# Mutating a helical minibinder against a Streptomyces PqqD family protein

The starting design is a 66-residue minibinder that lays two helices across the strands and loops of its target, a PqqD family protein from Streptomyces.

Starting binder: SEDEKLFIKIAKMFRKMMKQMQKMIEEGAKNGELKKEAYDKLKSLLQKQFDVYYEIMLEFEELLEQ

Target: MSDSAQLPAARVPRIPLNVRLRRHRGRHLAIGYEHALELSETAVFIWQRVDGRTDVATLAEAVSAEYGIGADEAAADVLELLQELAGHQLLVWEDQDGGAPA

Modelled complex:
Amino acid sequence: MSDSAQLPAARVPRIPLNVRLRRHRGRHLAIGYEHALELSETAVFIWQRVDGRTDVATLAEAVSAEYGIGADEAAADVLELLQELAGHQLLVWEDQDGGAPA
Amino acid sequence: SEDEKLFIKIAKMFRKMMKQMQKMIEEGAKNGELKKEAYDKLKSLLQKQFDVYYEIMLEFEELLEQ
């Protein structure tokens, strides 16, 4: 059950400062303090677009356009990857600021 | 082995130091003590340290597999 975001596609991912994308033995690794994950070509495409200001919906649009797949499929693929990275402390979610507009 | 234990101890000390540096830089940016330009420069320097650290860790792991 989702506990921190009302709309998963509106969440904004960010790569922590200590997490680096490196090439090792011809493969792409996202590596941080405790964990490393190998990234596929598609995962690298997504990872490189994570900038702390781009929400999941917008990332999914980029994937849909690049790979010619439907928006719902792209969103599911993007979210699955980002949730896996977050579970390994290789990605954090920016919280939505609930402050009222001034 | 004793070599492995010493390396792990040294690596943990470096990791602690880098975590503290990261925390200080991020807090300084959040509370306004660091302007964007200074933050960007410090971020770049710390990221280079992470790159070197991760390279050393990967190389050491390969040596231990011999």
């Amino acid at each position: 059950m989702s506990d921190s975001a009302q709309l998963p596609a509106a969440r904004v991912p960010r790569i922590p400062l200590n997490v680096r994308l490196r090439r090792h033995r011809g493969r792409h690794l996202a590596i941080g303090y405790e964990h490393a994950l190998e990234l596929s070509e598609t995962a690298v495409f997504i990872w490189q677009r994570v900038d702390g200001r781009t929400d999941v919906a917008t990332l999914a649009e980029a994937v849909s356009a690049e790979y010619g797949i439907g928006a719902d499929e792209a969103a599911a693929d993007v979210l699955e990857l980002l949730q896996e990275l977050a579970g390994h402390q290789l990605l954090v979610w920016e919280d939505q600021d609930g402050g009222a507009p001034a | 082995s004793e070599d492995e234990k010493l390396f792990i101890k040294i690596a943990k000390m470096f990791r602690k130091m880098m975590k503290q540096m990261q925390k200080m830089i991020e807090e300084g940016a959040k509370n306004g003590e660091l302007k964007k330009e200074a933050y960007d420069k410090l971020k770049s320097l710390l990221q280079k340290q992470f790159d070197v650290y991760y390279e050393i860790m990967l190389e050491f792991e390969e040596l231990l597999e011999q």

On helix 1, binder Arg15 and Lys19 meet target Tyr33 and Glu34, while binder Gln22 hydrogen-bonds to target Asn18 and Tyr33. Helix 2 runs from target Leu17 past Arg20 and Arg22 to His24 and Arg25, presenting the binder's Phe50 and Tyr54 rings and several acidic side chains. All structures and binding changes here come from computation, not experiment.

Each candidate mutates the baseline, meaning the best binder so far.

## Candidate 1: Leu46Phe

Binder Leu46, on helix 2, rests against target Leu17. With phenylalanine there, the candidate is far inferior by the score. No reliable pose emerges, so its contacts are unknown. Both residues are hydrophobic, which suggests that the trouble lies in the ring's size or shape.

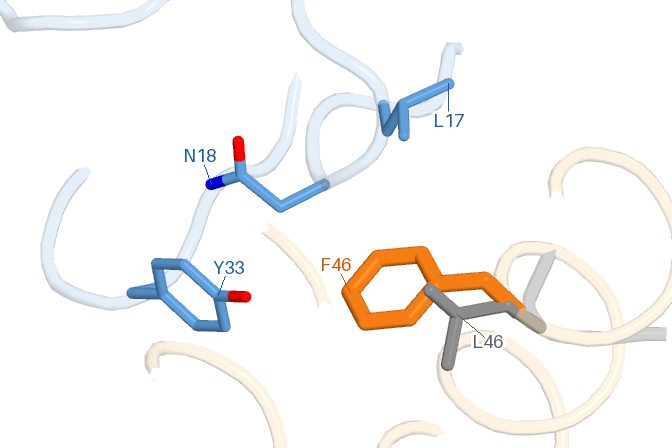
Leu46Phe near target Leu17, Asn18 and Tyr33, with the old side chain in gray, the new one in orange and target residues in blue. In every panel, a dashed line is a polar contact in that particular model; the discussion ignores those that don't recur across predictions.

## Candidate 2: Glu65Asn

Near the end of helix 2, binder Glu65 forms a salt bridge with target Arg25. Swapping it for asparagine leaves the modelled interaction about as strong as before, and the baseline stays. Asn65 makes no lasting contact, so the bridge seems dispensable, as exposed ion pairs often are.

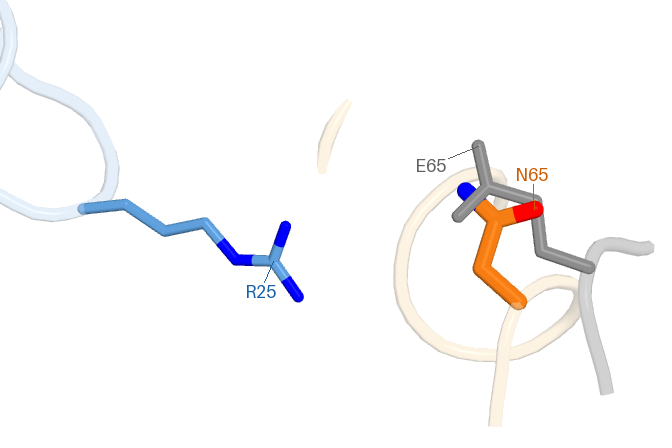
Glu65Asn shown with target Arg25.

## Candidate 3: Gln22Tyr and Leu46Asn

Binder Gln22 lies against target Leu17 and Asn18 and hydrogen-bonds to Asn18 and Tyr33, while binder Leu46 also touches Leu17. Mutating both makes the modelled interaction much weaker, and the binder cannot be placed with confidence. Tyrosine may be too bulky to reproduce glutamine's hydrogen bonds, and asparagine is a poor partner for leucine, but their effects cannot be separated.

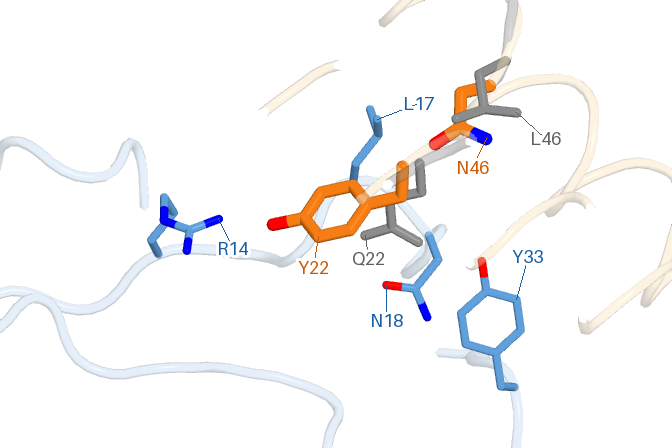
Gln22Tyr and Leu46Asn laid onto the baseline pose, with target Arg14, Leu17, Asn18 and Tyr33.

## Candidate 4: Leu58Arg and Glu65Lys

On helix 2, binder Leu58 contacts target His24, and binder Glu65 pairs with target Arg25. By the score, making both positive is far inferior. There is no trustworthy pose to inspect. Repulsion from the target's arginine-rich surface is a plausible cause, as is the loss of leucine's nonpolar contact.

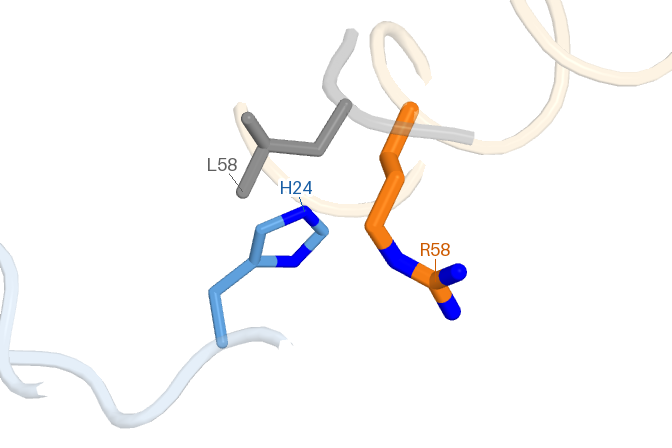
Leu58Arg superimposed on the baseline pose beside target His24.

## Candidate 5: Tyr54Met

Binder Tyr54 sits mid-interface against target Arg20, Arg22, Ile31 and Gly32, and hydrogen-bonds to the backbone of Asn18. The modelled interaction gets much weaker with methionine, and no dependable pose is found. A flexible side chain offers neither a flat ring nor a hydroxyl, so one or both of those features probably help seat the binder.

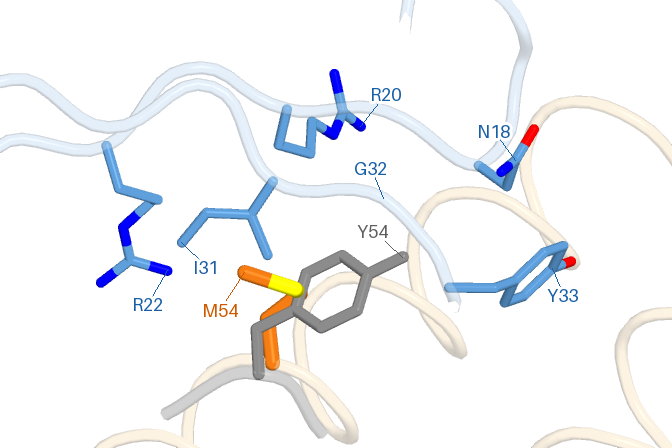
Tyr54Met among target Asn18, Arg20, Arg22, Ile31, Gly32 and Tyr33.

## Candidate 6: Lys19Met and Glu55Leu

Binder Lys19 leans on target Tyr33 and forms a salt bridge with Glu34; binder Glu55, on helix 2, only grazes target Arg22. This pair of hydrophobic replacements is inferior by the score.

Met19 keeps the Tyr33 contact without the salt bridge, and Leu55 finds no stable partner. Each mutation removes a charge that complements the nearby target surface, so either could account for the decline.

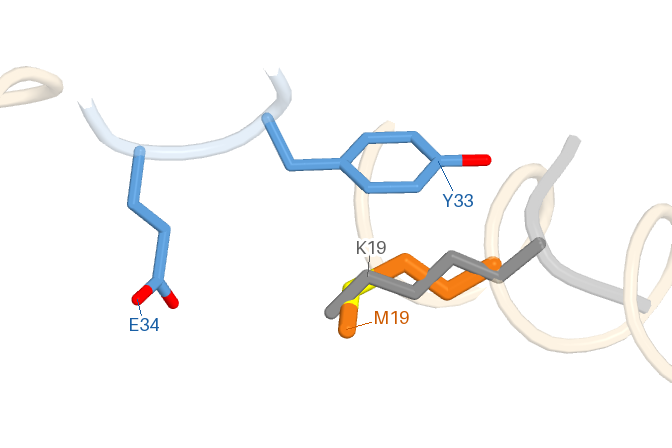
Lys19Met beside target Tyr33 and Glu34.

## Candidate 7: Phe50Tyr and Asp51Glu

In the middle of helix 2, binder Phe50 nestles among target Leu17, Asn18, Arg20 and Tyr33. Its neighbour Asp51 lies against target Arg20 and forms salt bridges with Arg20 and Arg22. When both are enlarged, the modelled interaction gets weaker.

Tyr50 gains a hydrogen bond to target Tyr33, and Glu51 keeps the salt bridges while adding a backbone hydrogen bond with Arg22. Helix 1 picks up contacts too. However, binder positions 47, 50 and 51 all lose their packing against target Arg20, and binder Glu62 loses its hydrogen bond to target His24. A poorer fit along helix 2 may outweigh the gains.

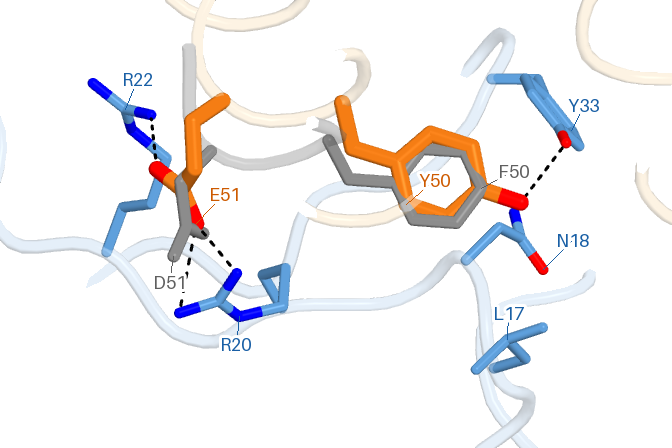
Phe50Tyr and Asp51Glu with target Leu17, Asn18, Arg20, Arg22 and Tyr33.

## Candidate 8: Gln47Lys

Binder Gln47, on helix 2, touches target Leu17 and Arg20. Lysine comes out roughly level by the score and is not carried forward. It keeps both contacts while bringing a positive charge close to Arg20. Its long aliphatic stem presumably packs well enough to make that charge tolerable.

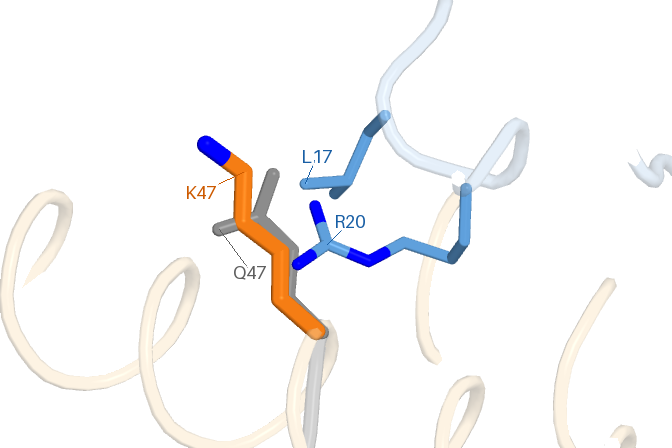
Gln47Lys next to target Leu17 and Arg20.

## Candidate 9: Glu26Leu and Glu62Asp

Binder Glu26, on helix 1, just brushes target Leu17. Binder Glu62, on helix 2, lies against target His24 and Arg25, with a hydrogen bond to the former and a salt bridge to the latter. The modelled interaction gets stronger, and both mutations enter the baseline.

Asp62 retains the hydrogen bond and salt bridge, though it no longer packs against His24. Leu26 has no persistent target contact. A shorter acid may hold the same partners with less loss of freedom, and leucine may stabilize its helix, but the contacts do not reveal which mutation matters.

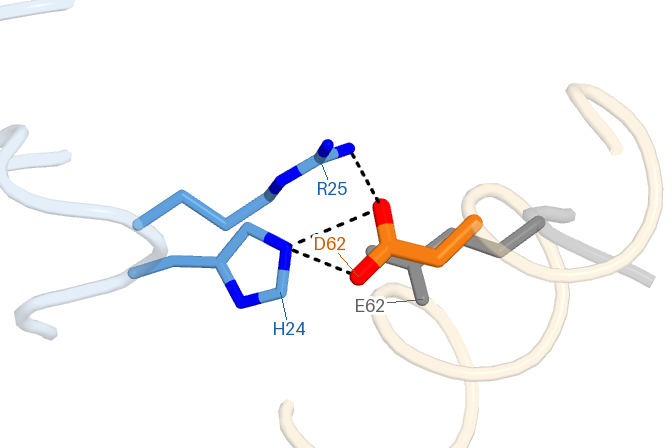
Glu62Asp with target His24 and Arg25.

## Candidate 10: Gln47Asp

In the new baseline, binder Gln47 rests on target Arg20. Aspartate at this position proves far inferior by the score.

Asp47 does form a salt bridge with Arg20, and binder Met18 gains contact with target Tyr33. Meanwhile, binder Asp51 stops packing against Arg20, and binder Glu65 loses its bridge to target Arg25. One reading is that the added acid competes for an arginine that Asp51 already engages, disturbing the fit around it.

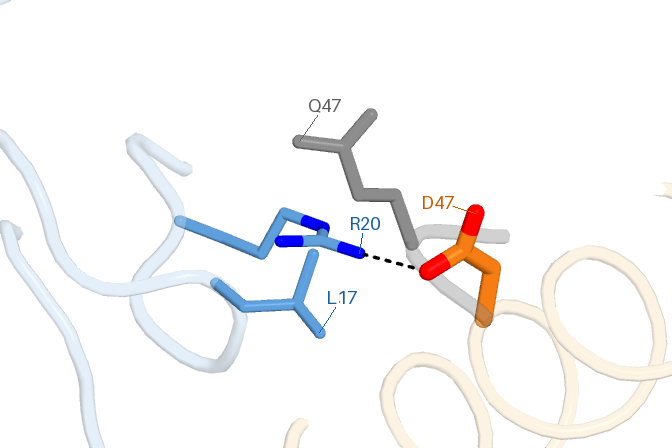
Gln47Asp beside target Leu17 and Arg20.

## Candidate 11: Lys19Leu and Glu65Lys

Binder Lys19 contacts target Tyr33 and pairs with Glu34, while binder Glu65 pairs with target Arg25. Together, the mutations give a weaker modelled interaction.

Leu19 stays against Tyr33 and adds a backbone hydrogen bond to it, but both salt bridges disappear and Lys65 has no regular partner. Since a neutral residue at 65 is tolerated in candidate 2, the likelier causes are the new positive charge near Arg25 or the loss of lysine at 19.

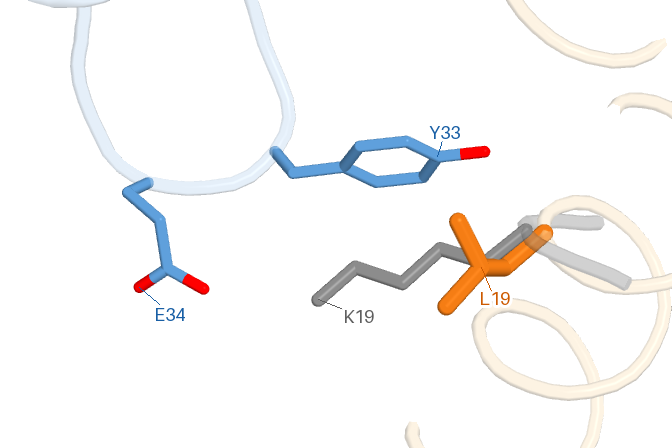
Lys19Leu with target Tyr33 and Glu34.

## Candidate 12: Glu55Asp

In the current baseline, binder Glu55 forms a salt bridge with target Arg22. The aspartate version is superior by the score and becomes the baseline.

Asp55 keeps that bridge with a shorter, less flexible side chain, which may be easier to hold in place. Elsewhere, binder Lys19 loses its bridge to target Glu34, suggesting that this particular pairing is not essential.

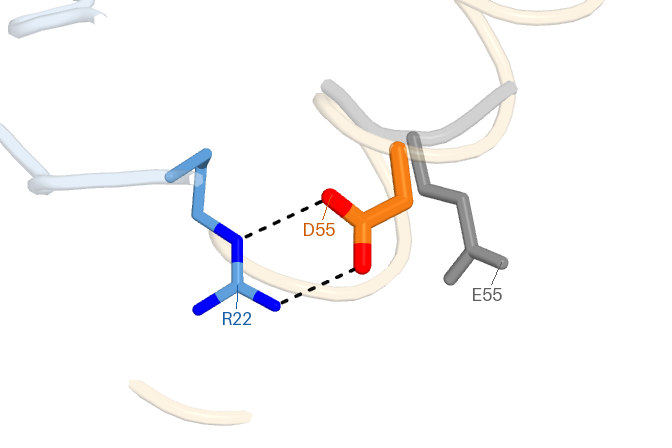
Glu55Asp alongside target Arg22.

## Candidate 13: Leu46Phe

Binder Leu46 now makes only glancing contact with target Leu17. With phenylalanine in this background, the modelled interaction gets weaker.

Phe46 does not settle against the target, although binder Lys19 regains its bridge to target Glu34 and adds a backbone hydrogen bond with Tyr33. These contacts do not explain the decline, but a setback in both backgrounds suggests that the ring fits this position poorly.

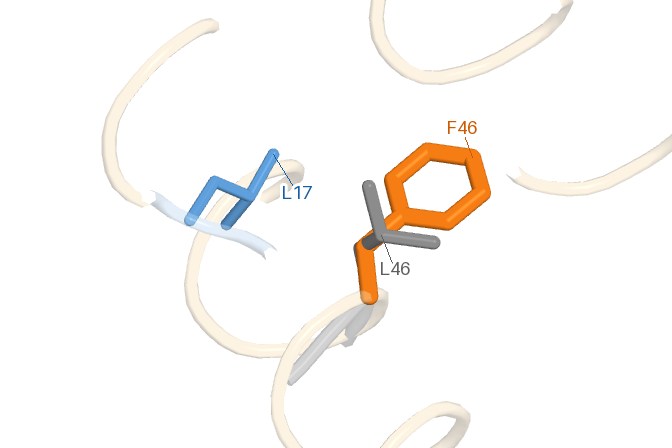
Leu46Phe shown with target Leu17.

## Candidate 14: Gln47Asp

With Asp55 in place, binder Gln47 touches both target Leu17 and Arg20. Mutating it to aspartate makes the modelled interaction much weaker.

Once more, Asp47 bridges to Arg20 while binder Asp51 loses its packing there. Binder Tyr39 and Lys43 also release Pro101 and Ala102, respectively, in the target's tail. New polar contacts from binder Met18, Lys19 and Asp51 do not compensate. The repeated pattern supports the idea that an acid at 47 upsets the arrangement around Arg20.

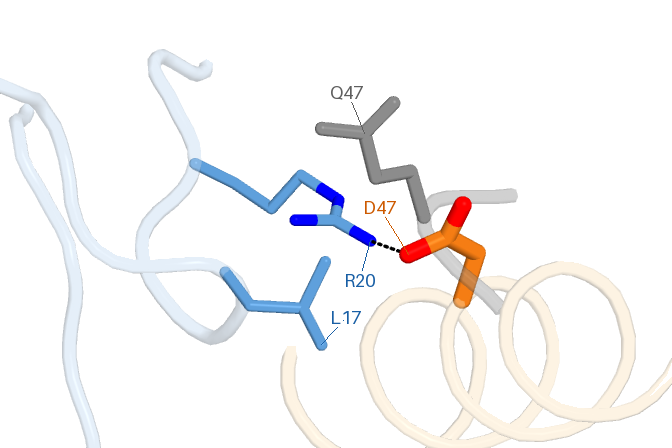
Gln47Asp near target Leu17 and Arg20.

## Candidate 15: Glu59Thr

Binder Glu59, on helix 2, scarcely reaches target His24. The threonine candidate is inferior by the score. Thr59 makes no sustained contact, so the interface offers little explanation. A beta-branched residue may suit the helix less well, or glutamate may provide longer-range attraction to the basic target surface.

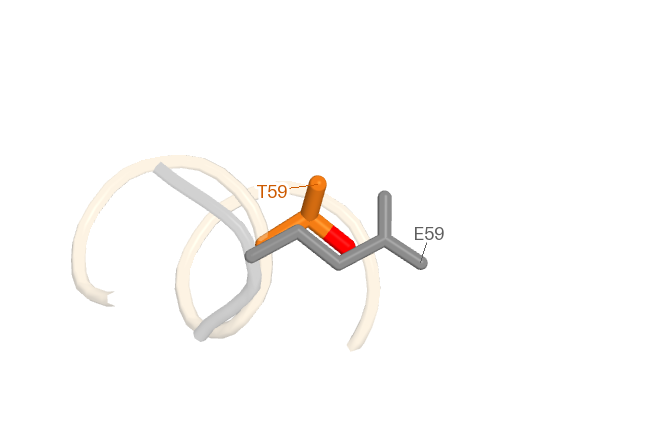
Glu59Thr, with no target residue close enough to be drawn.

## Candidate 16: Lys30Tyr and Glu59Ile

Binder Lys30, on helix 1, has no consistent target contact, and binder Glu59 sits at the fringe of target His24. The modelled interaction weakens when both are replaced.

Tyr30 reaches target Pro101, whereas Ile59 engages nothing steadily. Like threonine, isoleucine is uncharged and beta-branched, so position 59 may again be responsible. The effect of Tyr30 alone is unknown.

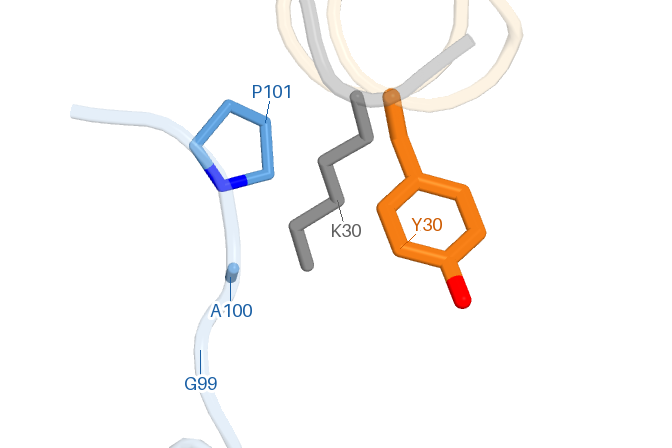
Lys30Tyr with target Gly99, Ala100 and Pro101.

## Candidate 17: Arg15Phe and Tyr54Asn

Binder Arg15 lies on target Tyr33 and hydrogen-bonds to its backbone. Binder Tyr54 bonds to the backbone of target Asn18 and contacts Arg20, Ile31 and Gly32. By the score, the double mutant is far inferior.

Phe15 still touches Tyr33 but lacks the hydrogen bond, and Asn54 retains only Ile31. Packing also disappears between binder Asp51 and target Arg20, and between binder Leu58 and target Ile31. Given the Tyr54Met result, losing the tyrosine is probably a major cause, though Arg15Phe may contribute.

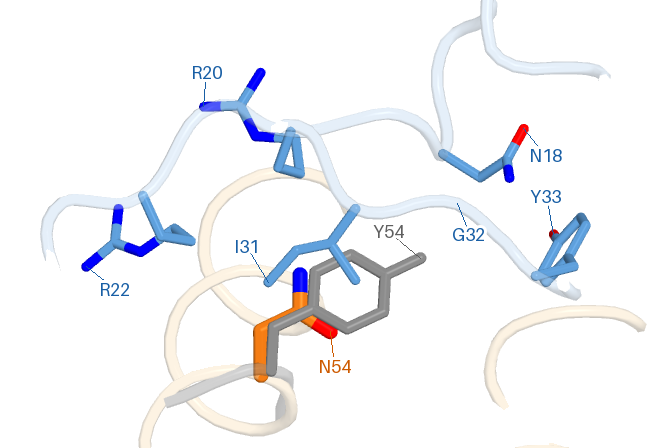
Tyr54Asn among target Asn18, Arg20, Arg22, Ile31, Gly32 and Tyr33.

## The resulting design: Glu26Leu, Glu55Asp and Glu62Asp

Candidate 12 is the best overall, carrying Glu26Leu, Glu55Asp and Glu62Asp. It is far superior to the starting design by the score, and its interface is predicted with confidence.

Final binder: SEDEKLFIKIAKMFRKMMKQMQKMILEGAKNGELKKEAYDKLKSLLQKQFDVYYDIMLEFEDLLEQ

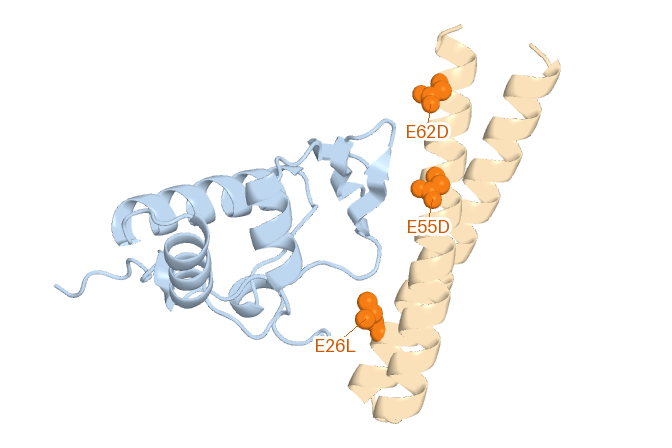
The final complex, with the target in pale blue, the binder in pale orange and the Glu26Leu, Glu55Asp and Glu62Asp side chains as orange spheres.

## What this target wants from a binder

The predictions favor an aromatic centre with short acids alongside it. Binder Tyr54 has the clearest support, with its ring against target Arg20, Ile31 and Gly32 and a hydrogen bond to the Asn18 backbone. Binder Asp51 and Asp55 serve the target's Arg20 and Arg22 patch, while binder Asp62 meets target His24 and Arg25. Aspartate is on the favored side of each comparison with glutamate, although only position 55 is tested alone.

Around this centre, the favored design keeps nonpolar Phe50 against target Asn18, Arg20 and Tyr33, and Leu58 against target His24, Leu29 and Ile31. Helix 1 supplies long polar side chains, Arg15, Lys19 and Gln22, around target Tyr33. Evidence for all of these comes from paired mutations. Binder Tyr39 and Lys43 contact the target's tail, but their importance is untested.

At the binder's edges, the predictions favor keeping Leu46 and Glu59 despite their slight contacts, and they tolerate lysine at 47 and asparagine at 65. They argue against phenylalanine at 46, aspartate at 47, giving up tyrosine at 54, uncharged beta-branched residues at 59 and, less certainly, positive charges near target His24 and Arg25. Preserving the packing around target Arg20 appears more valuable than adding another salt bridge to it.